# Tuning a minibinder against a PRC-barrel protein

The target is a PRC-barrel domain-containing protein from Caulobacterales, and the sequence used here may represent a single domain of it.

Target sequence: MSLDDRLVKSGDLIGVAVTDPKGHKLGVIREVFVDRDAGIGRYVAVEPAGLFTGGKYHPLPWRILTFDDKAEAYATDLSKDRFKDSPAYDRDQLAKTSYGWAEQVERYFEG

Starting minibinder, 93 residues: SLKELKKIMEKHRKESQKIFDEVIDEYYEYRYEYGYENDYENKKKYAKRLIKRLENFFKRFGFSYKEVKELLEDKLEENFDGWIDFDEFIDYN

Predicted complex (target, then binder):
Amino acid sequence: MSLDDRLVKSGDLIGVAVTDPKGHKLGVIREVFVDRDAGIGRYVAVEPAGLFTGGKYHPLPWRILTFDDKAEAYATDLSKDRFKDSPAYDRDQLAKTSYGWAEQVERYFEG
Amino acid sequence: SLKELKKIMEKHRKESQKIFDEVIDEYYEYRYEYGYENDYENKKKYAKRLIKRLENFFKRFGFSYKEVKELLEDKLEENFDGWIDFDEFIDYN
């Protein structure tokens, strides 16, 4: 796969779906976290799908995402229950990147 | 009113969410098993089913199919992954 096929504008990631293995929508990307020293993506913050949503975000490590060209969405191997159980943060908590939520997220997905 | 419907849906949050999630799951399970052929028509089918099931639940409070549809349009597009033409949605009750 060429580099041209893998490039995306950062703004075009906002609103892209994240799915379970069957393509069921878990949520949509609302924020992208980049390692500013390495210049690589580290996390996407996903707002859950559903009727009563908003105010909470689930950061997912980029390494568990695989882009599915057919679905135009990022697939994961997470079940809906496992996604809903993952660490969630409001906007103010998510903005405090330096020493809190990233370690909790890594512990949750380190298996 | 839509404000009143939203308030009543929040009062019945658990049941409303259950109905919503069940129909959304039915759509994605169908797509997983049978693929993307006719997906737009299937999205419309399941979106109409969702509006109807929520309308059936809330009609004892005096809310119509049209009111439930109007409240849900953004959530339907968010959850059925893609554009839906809501002008095609008609309930002749």
């Amino acid at each position: 796969m060429s580099l041209d096929d893998r490039l995306v504008k950062s703004g075009d990631l906002i609103g892209v779906a994240v799915t379970d293995p069957k393509g069921h929508k878990l949520g949509v990307i609302r924020e992208v976290f980049v390692d500013r020293d390495a210049g690589i993506g580290r996390y996407v913050a996903v707002e859950p799908a559903g009727l009563f949503t908003g105010g909470k975000y689930h950061p997912l490590p980029w390494r568990i995402l695989t882009f599915d060209d057919k679905a135009e969405a990022y697939a994961t191997d997470l079940s809906k229950d496992r996604f809903k159980d993952s660490p969630a943060y409001d906007r103010d908590q998510l903005a405090k990147t330096s020493y809190g939520w990233a370690e909790q997220v890594e512990r949750y997905f380190e298996g | 009113s839509l404000k009143e419907l939203k308030k009543i849906m929040e009062k019945h949050r658990k049941e409303s969410q259950k109905i919503f999630d069940e129909v959304i799951d039915e759509y994605y399970e169908y797509r997983y098993e049978y693929g993307y052929e006719n997906d737009y028509e299937n999205k419309k089918k399941y979106a109409k089913r969702l509006i109807k099931r929520l309308e059936n639940f809330f009609k004892r409070f005096g809310f119509s199919y049209k009111e439930v549809k109007e409240l849900l349009e953004d959530k339907l597009e968010e959850n059925f992954d893609g554009w839906i033409d809501f002008d095609e949605f008609i309930d002749y009750n």

The target's site is made largely of loops and their neighboring strands. One loop displays hydrophobic Leu51 and Phe52, while a more polar region includes Lys22 to Lys25, Lys70 and the helical residue Lys80. The starting binder lays helix 1 across both regions, with support from helix 3.

All structures and binding effects described here are computed, and only experiments could confirm them. Each design is compared with the parent sequence, meaning the best design up to that point.

## 1. S16L and I24V

Together, S16L and I24V in helix 1 are predicted to be strongly deleterious. In the parent, binder Ser16 rests against target Phe52, and binder Ile24 makes no consistent contact. The variant cannot be placed reliably on the target, so its contacts offer no explanation, and neither mutation can be blamed individually. Both are discarded.

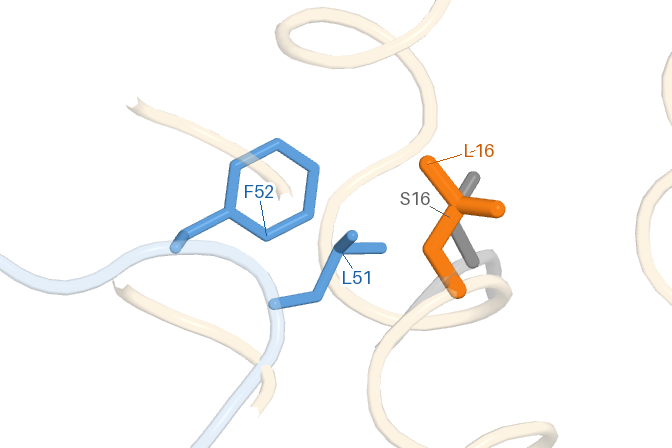
S16L laid onto the earlier pose near target Leu51 and Phe52, with the old side chain gray, the new one orange and target residues blue. Only one of the repeated predictions is pictured each time, with dashes for its possible hydrogen bonds; the discussion ignores those that don't recur across predictions.

## 2. Q17E and Y28W

With Q17E and Y28W, both in helix 1, predicted binding is improved. Binder residue 17 touches target Phe52 before and after. Binder Tyr28 lies against target His24 and Lys25, whereas Trp28 keeps Lys25 and reaches the strand residues Ala17, Thr19 and Ala73. Nearby, binder Arg31 moves its hydrogen bond from the backbone of target Gly23 to that of Ala71, and binder Glu29 releases target Lys22 and His24.

The larger indole ring plausibly suits a surface of small side chains, although the pairing prevents assigning credit. Both mutations enter the parent sequence.

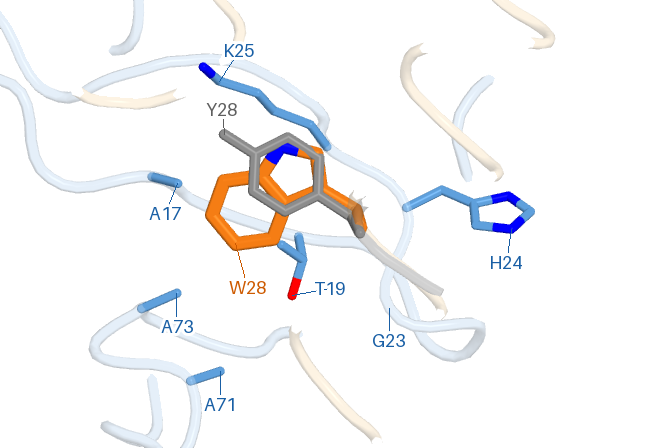
Y28W near target Ala17, Thr19, His24, Lys25 and Ala73, with the old binder laid onto the new pose.

## 3. D25I and Y36E

The predicted effect of D25I with Y36E is strongly negative. In the parent, binder Asp25 in helix 1 touches target His24 and forms a salt bridge with Lys80. Binder Tyr36, in a loop, shares a backbone hydrogen bond with target Lys70 and leans on Glu72.

No dependable complex emerges for the variant. Isoleucine cannot form the salt bridge, and glutamate may repel target Glu72, so either could be responsible. The parent stands.

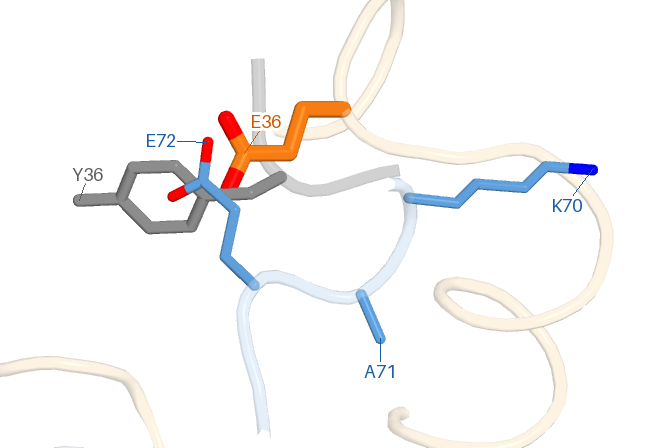
Y36E beside target Lys70, Ala71 and Glu72.

## 4. E10K and D25K

Predicted affinity falls when E10K and D25K are made in helix 1. Binder Glu10 lies against target Phe52, which Lys10 only grazes. The lysine at binder position 25 still touches target His24 but loses the salt bridge to Lys80, which pairs with binder Asp21 instead. Reversing a charge next to a target lysine is a likely cost, though E10K may contribute. Neither mutation is kept.

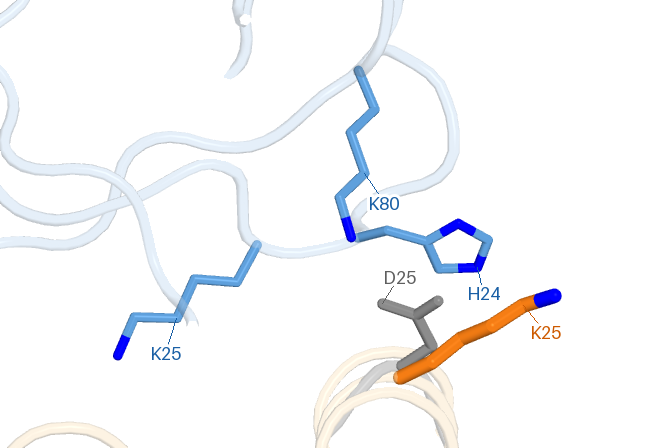
D25K with target His24, Lys25 and Lys80.

## 5. I24W

On its own, I24W is expected to reduce affinity. Binder Ile24 scarcely reaches target Lys25, while Trp24 hydrogen-bonds to its backbone and presses against both Lys25 and Ala49. However, binder Trp28, one helical turn away, loses target Ala17 and Thr19 and meets His24 instead. The added ring may displace its neighbor from a better position, illustrating how a local gain can cost more elsewhere. Ile24 stays.

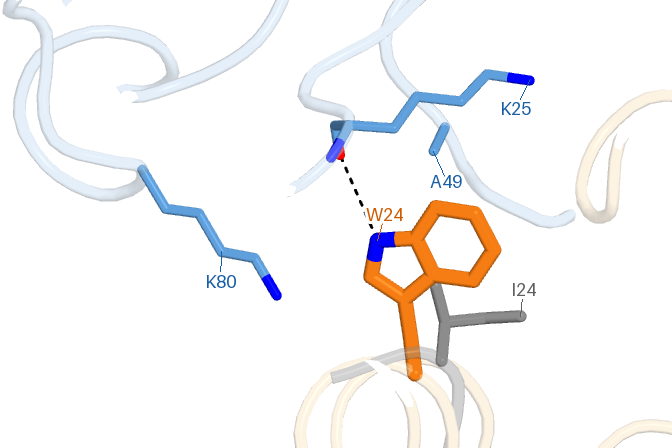
I24W near target Lys25, Ala49 and Lys80, with the old binder laid onto the new pose.

## 6. E17F and L72R

Combining E17F with L72R makes predicted affinity fall sharply. In the parent, binder Glu17 contacts target Phe52, and binder Leu72 in helix 3 brushes target Leu51. The variant has no well-defined bound position. A charge at position 72 might disturb the binder's own packing or sit poorly near the hydrophobic loop, but the phenylalanine cannot be excluded as the cause. The pair is dropped.

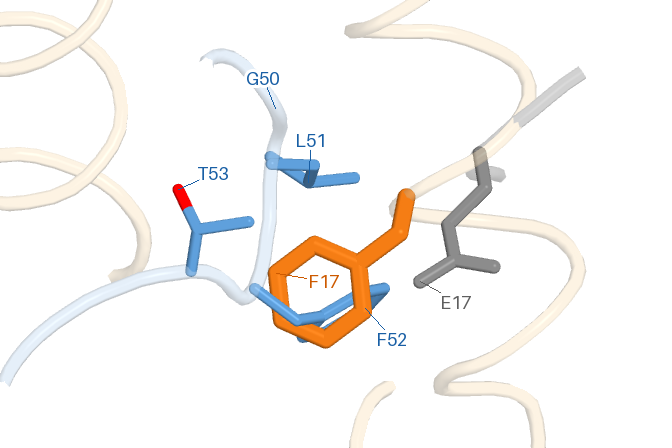
E17F laid onto the earlier pose beside target Gly50, Leu51, Phe52 and Thr53.

## 7. R31M

The helix 1 mutation R31M is predicted to be deleterious. Binder Arg31 touches target Ala71 and hydrogen-bonds to the backbones of Ala71 and Glu72, whereas Met31 makes no lasting contact. Binder Trp28 also loses target Ala73, and binder Tyr32 loses its hydrogen bond to target Thr19. Methionine is long and flexible but has no side-chain donor, suggesting that arginine's guanidinium group anchors this end of the helix. Arg31 is retained.

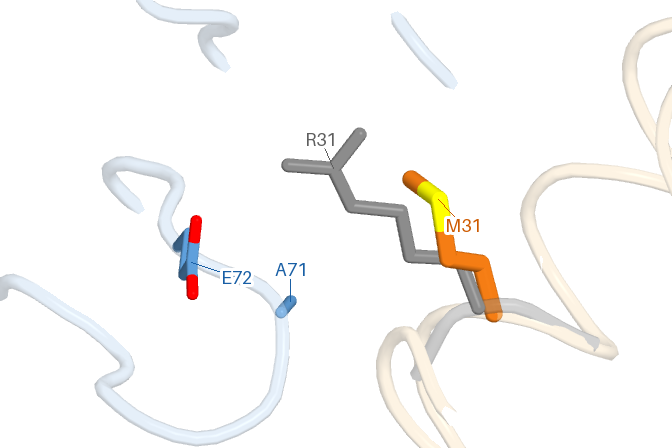
R31M next to target Ala71 and Glu72.

## 8. K18E and W28Y

With K18E and W28Y, predicted binding is greatly reduced. In the parent, binder Lys18 has no regular partner on the target, while Trp28 covers target Ala17, Thr19, Lys25 and Ala73. The variant yields no trustworthy arrangement.

The smaller ring may forfeit that packing. Yet the starting binder docks with Tyr28, so the added negative charge beside binder Glu17 may also matter. The parent sequence is unchanged.

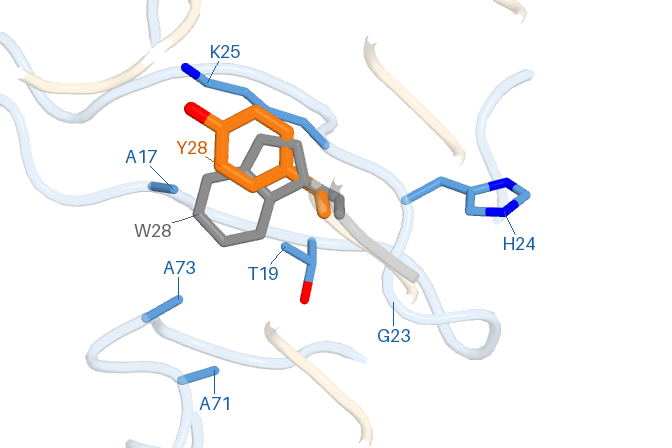
W28Y laid onto the earlier pose near target Ala17, Thr19, Lys25 and Ala73.

## 9. E10F

E10F is predicted to be neutral. Binder Glu10 touches target Phe52, but Phe10 finds no stable partner, despite the possibility of aromatic stacking. Elsewhere, binder Ile24 gains contact with target Lys25, while binder Ser16 loses target Phe52. The glutamate's contact therefore appears dispensable, and the mutation is not carried forward.

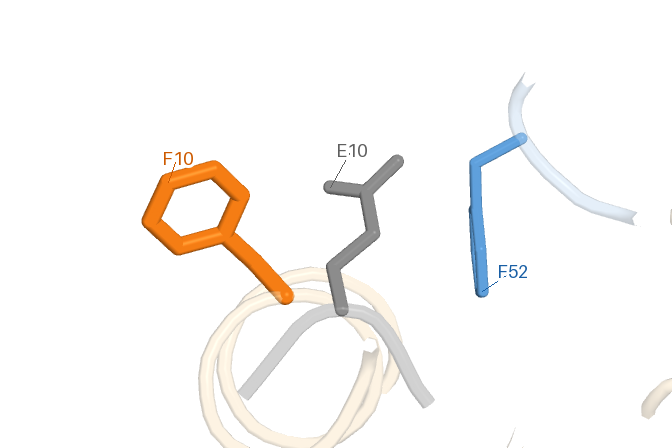
E10F and target Phe52.

## 10. W28K

The single mutation W28K has a strongly negative predicted effect. The broad ring that covers target Ala17, Thr19, Lys25 and Ala73 is gone, and the binder no longer settles convincingly on the site. A narrow, charged lysine probably covers this patch poorly and may be repelled by target Lys25. Made alone, this mutation points directly to the importance of binder Trp28, which stays.

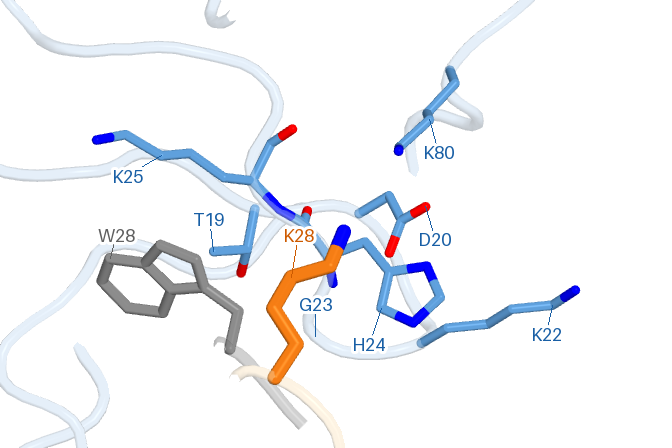
W28K laid onto the earlier pose near target Thr19, Lys22, His24 and Lys25.

## 11. Y32N

Predicted binding is essentially unchanged by Y32N in helix 1. Binder Tyr32 hydrogen-bonds to target Thr19 and lies against Thr19, Gly23, Asp68 and Ala71. The shorter Asn32 reaches only Gly23, but hydrogen-bonds to its backbone.

Meanwhile, target Phe52 exchanges binder Arg13, Ser16 and Glu17 for Leu2 and Lys6. The new contacts may offset those lost, and an aromatic ring seems optional at position 32. The parent is kept.

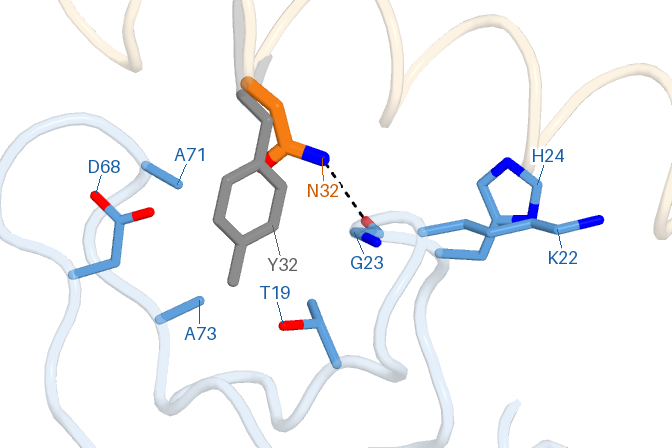
Y32N among target Thr19, Gly23, Asp68 and Ala71.

## 12. Y32D

At the same position, Y32D is expected to reduce affinity. Binder Asp32 abandons the tyrosine's partners for a salt bridge with target Lys22 and a hydrogen bond with His24. The binder shifts, and its Arg13, Ser16 and Glu17 lose target Phe52. A carboxylate may be pushed away from target Asp68 and drawn toward Lys22, gaining a salt bridge at the price of a poorer overall fit. The mutation is rejected.

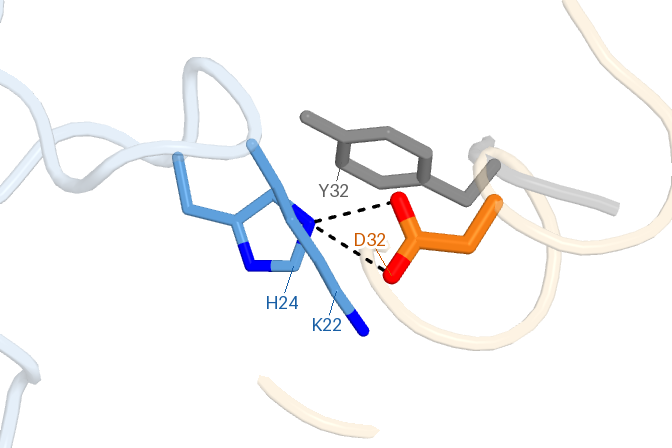
Y32D with target Lys22 and His24, the old binder laid onto the new pose.

## 13. S16L

Predicted affinity rises with S16L alone. Binder Ser16 and Leu16 both contact target Phe52, and the only other difference is a lost backbone hydrogen bond between binder Asn79 and target Lys25. No new partner explains the gain, but leucine presumably offers the aromatic ring more nonpolar surface, and it favors a helix more than serine does.

S16L joins the parent sequence. Its different outcome in design 1 may reflect the accompanying I24V or the earlier sequence background.

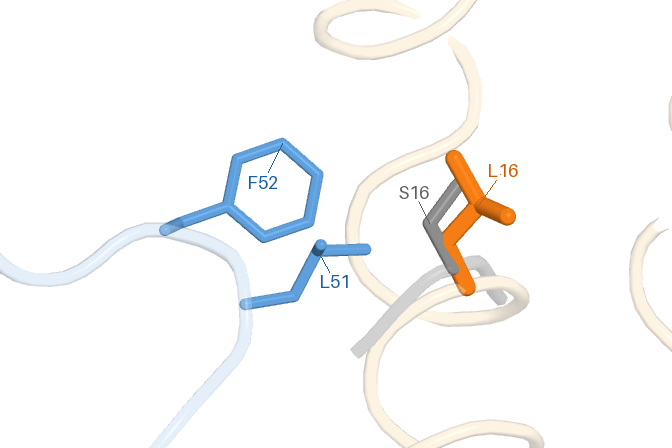
S16L beside target Leu51 and Phe52.

## 14. R13L and Y32Q

The helix 1 pair R13L and Y32Q is predicted to be highly deleterious. Binder Leu13 touches target Phe52, as Arg13 does. Binder Gln32 keeps only target Gly23, without the hydrogen bond that either tyrosine or asparagine makes here. Binder Asn79 also loses its hydrogen bond to the backbone of target Gly50.

Weaker polar anchoring is one possible cause, but the effect of removing Arg13 cannot be separated from it. Neither mutation is adopted.

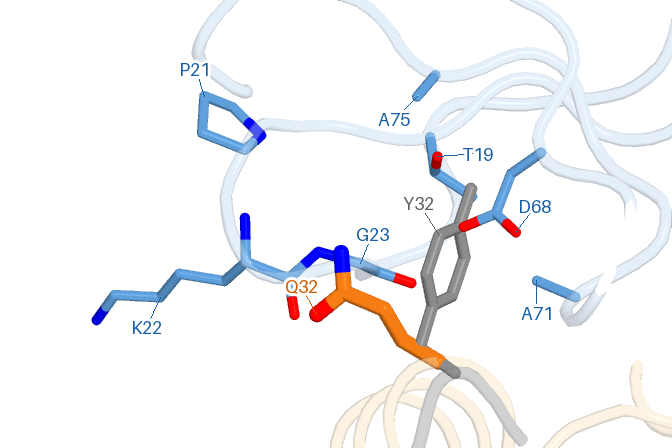
Y32Q near target Thr19, Gly23, Asp68 and Ala71.

## 15. D25N and K75W

D25N with K75W is expected to reduce affinity substantially. Binder Asn25 still touches target His24 but, being uncharged, loses the salt bridge to Lys80. In helix 3, binder Lys75 lies along target Leu51 and hydrogen-bonds to the Thr53 backbone. Trp75 instead bonds to the Gly50 backbone and covers Gly50 and Leu51.

The missing salt bridge would fit designs 3 and 4, although the bulky tryptophan could also be at fault. The parent remains in place.

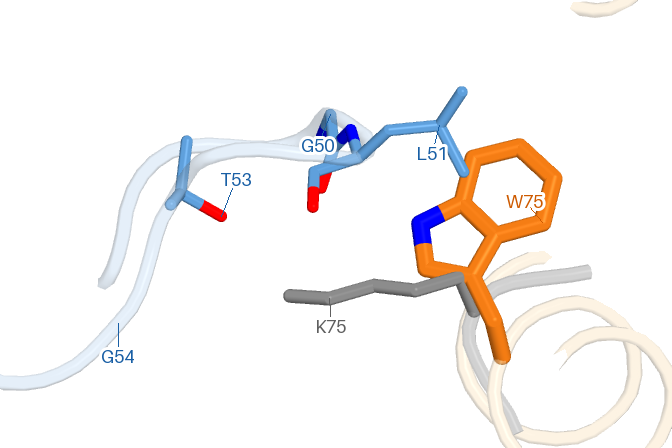
K75W beside target Gly50, Leu51, Thr53 and Gly54.

## 16. Y32R and Y36V

The predicted effect of Y32R with Y36V is positive. Like tyrosine, binder Arg32 hydrogen-bonds to target Thr19 and touches Gly23. It adds hydrogen bonds to the backbones of target Asp20 and Pro21, and a salt bridge with Asp68. Binder Val36 preserves the backbone bond to target Lys70 and the contact with Glu72 while gaining Ala71, and binder Trp28 picks up target His24.

A long, positive hydrogen-bond donor seems well matched to a carboxylate and nearby backbone carbonyls, though valine may share the credit. Both mutations are kept.

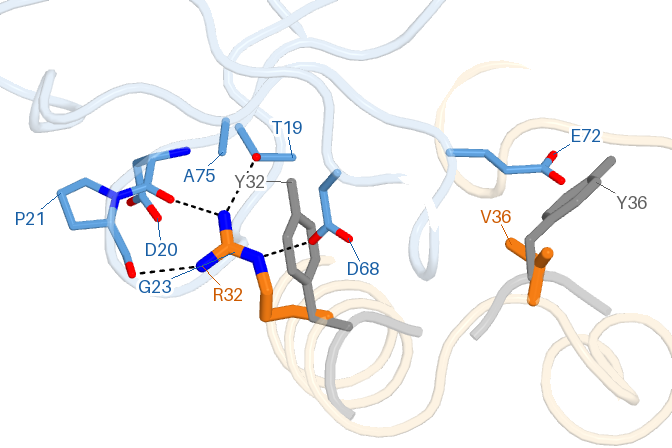
Y32R and Y36V with target Thr19, Asp20, Pro21, Gly23, Asp68 and Glu72.

## What the target favors

Design 16 is the best overall. It carries S16L, Q17E, Y28W, Y32R and Y36V, its interface is modelled with confidence, and its predicted binding is greatly improved over the start.

Final sequence: SLKELKKIMEKHRKELEKIFDEVIDEYWEYRREYGVENDYENKKKYAKRLIKRLENFFKRFGFSYKEVKELLEDKLEENFDGWIDFDEFIDYN

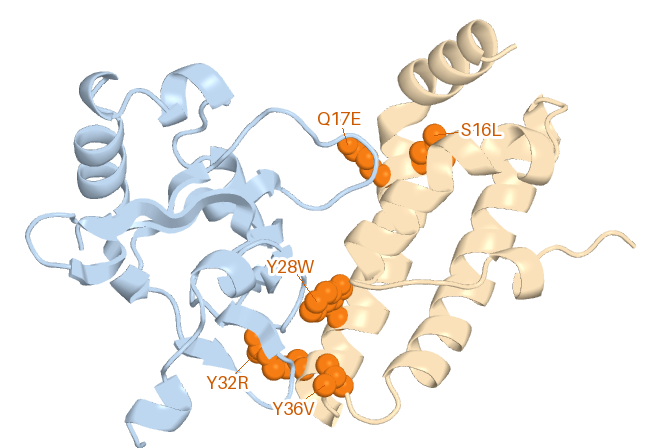
The whole final complex, with the target pale blue, the binder pale orange and side chains that differ from the start shown as orange spheres.

The predictions favor a helix that spans both regions of the site. At the hydrophobic loop, binder Leu16 joins Met9, Arg13 and Glu17 around target Phe52, while binder Phe20 covers target Gly50 and Leu51. Binder Lys75 and Asn79 hold that loop's backbone from helix 3. In the middle, the favored residue at position 28 is tryptophan, whose broad ring lies over target Ala17, Thr19, His24 and Lys25.

In the polar region, the predictions favor long hydrogen-bond donors: Arg31 for the backbone of target Ala71 and Glu72, and Arg32, tested together with Val36, for target Thr19, Asp20, Pro21 and Asp68. An acidic residue at position 25, facing target Lys80, also appears useful, although it is never mutated alone.

They disfavor tryptophan at binder position 24, lysine at 28, loss of the donor at 31 and negative charge at 32. A new contact appears most useful when it leaves the neighboring anchors in place.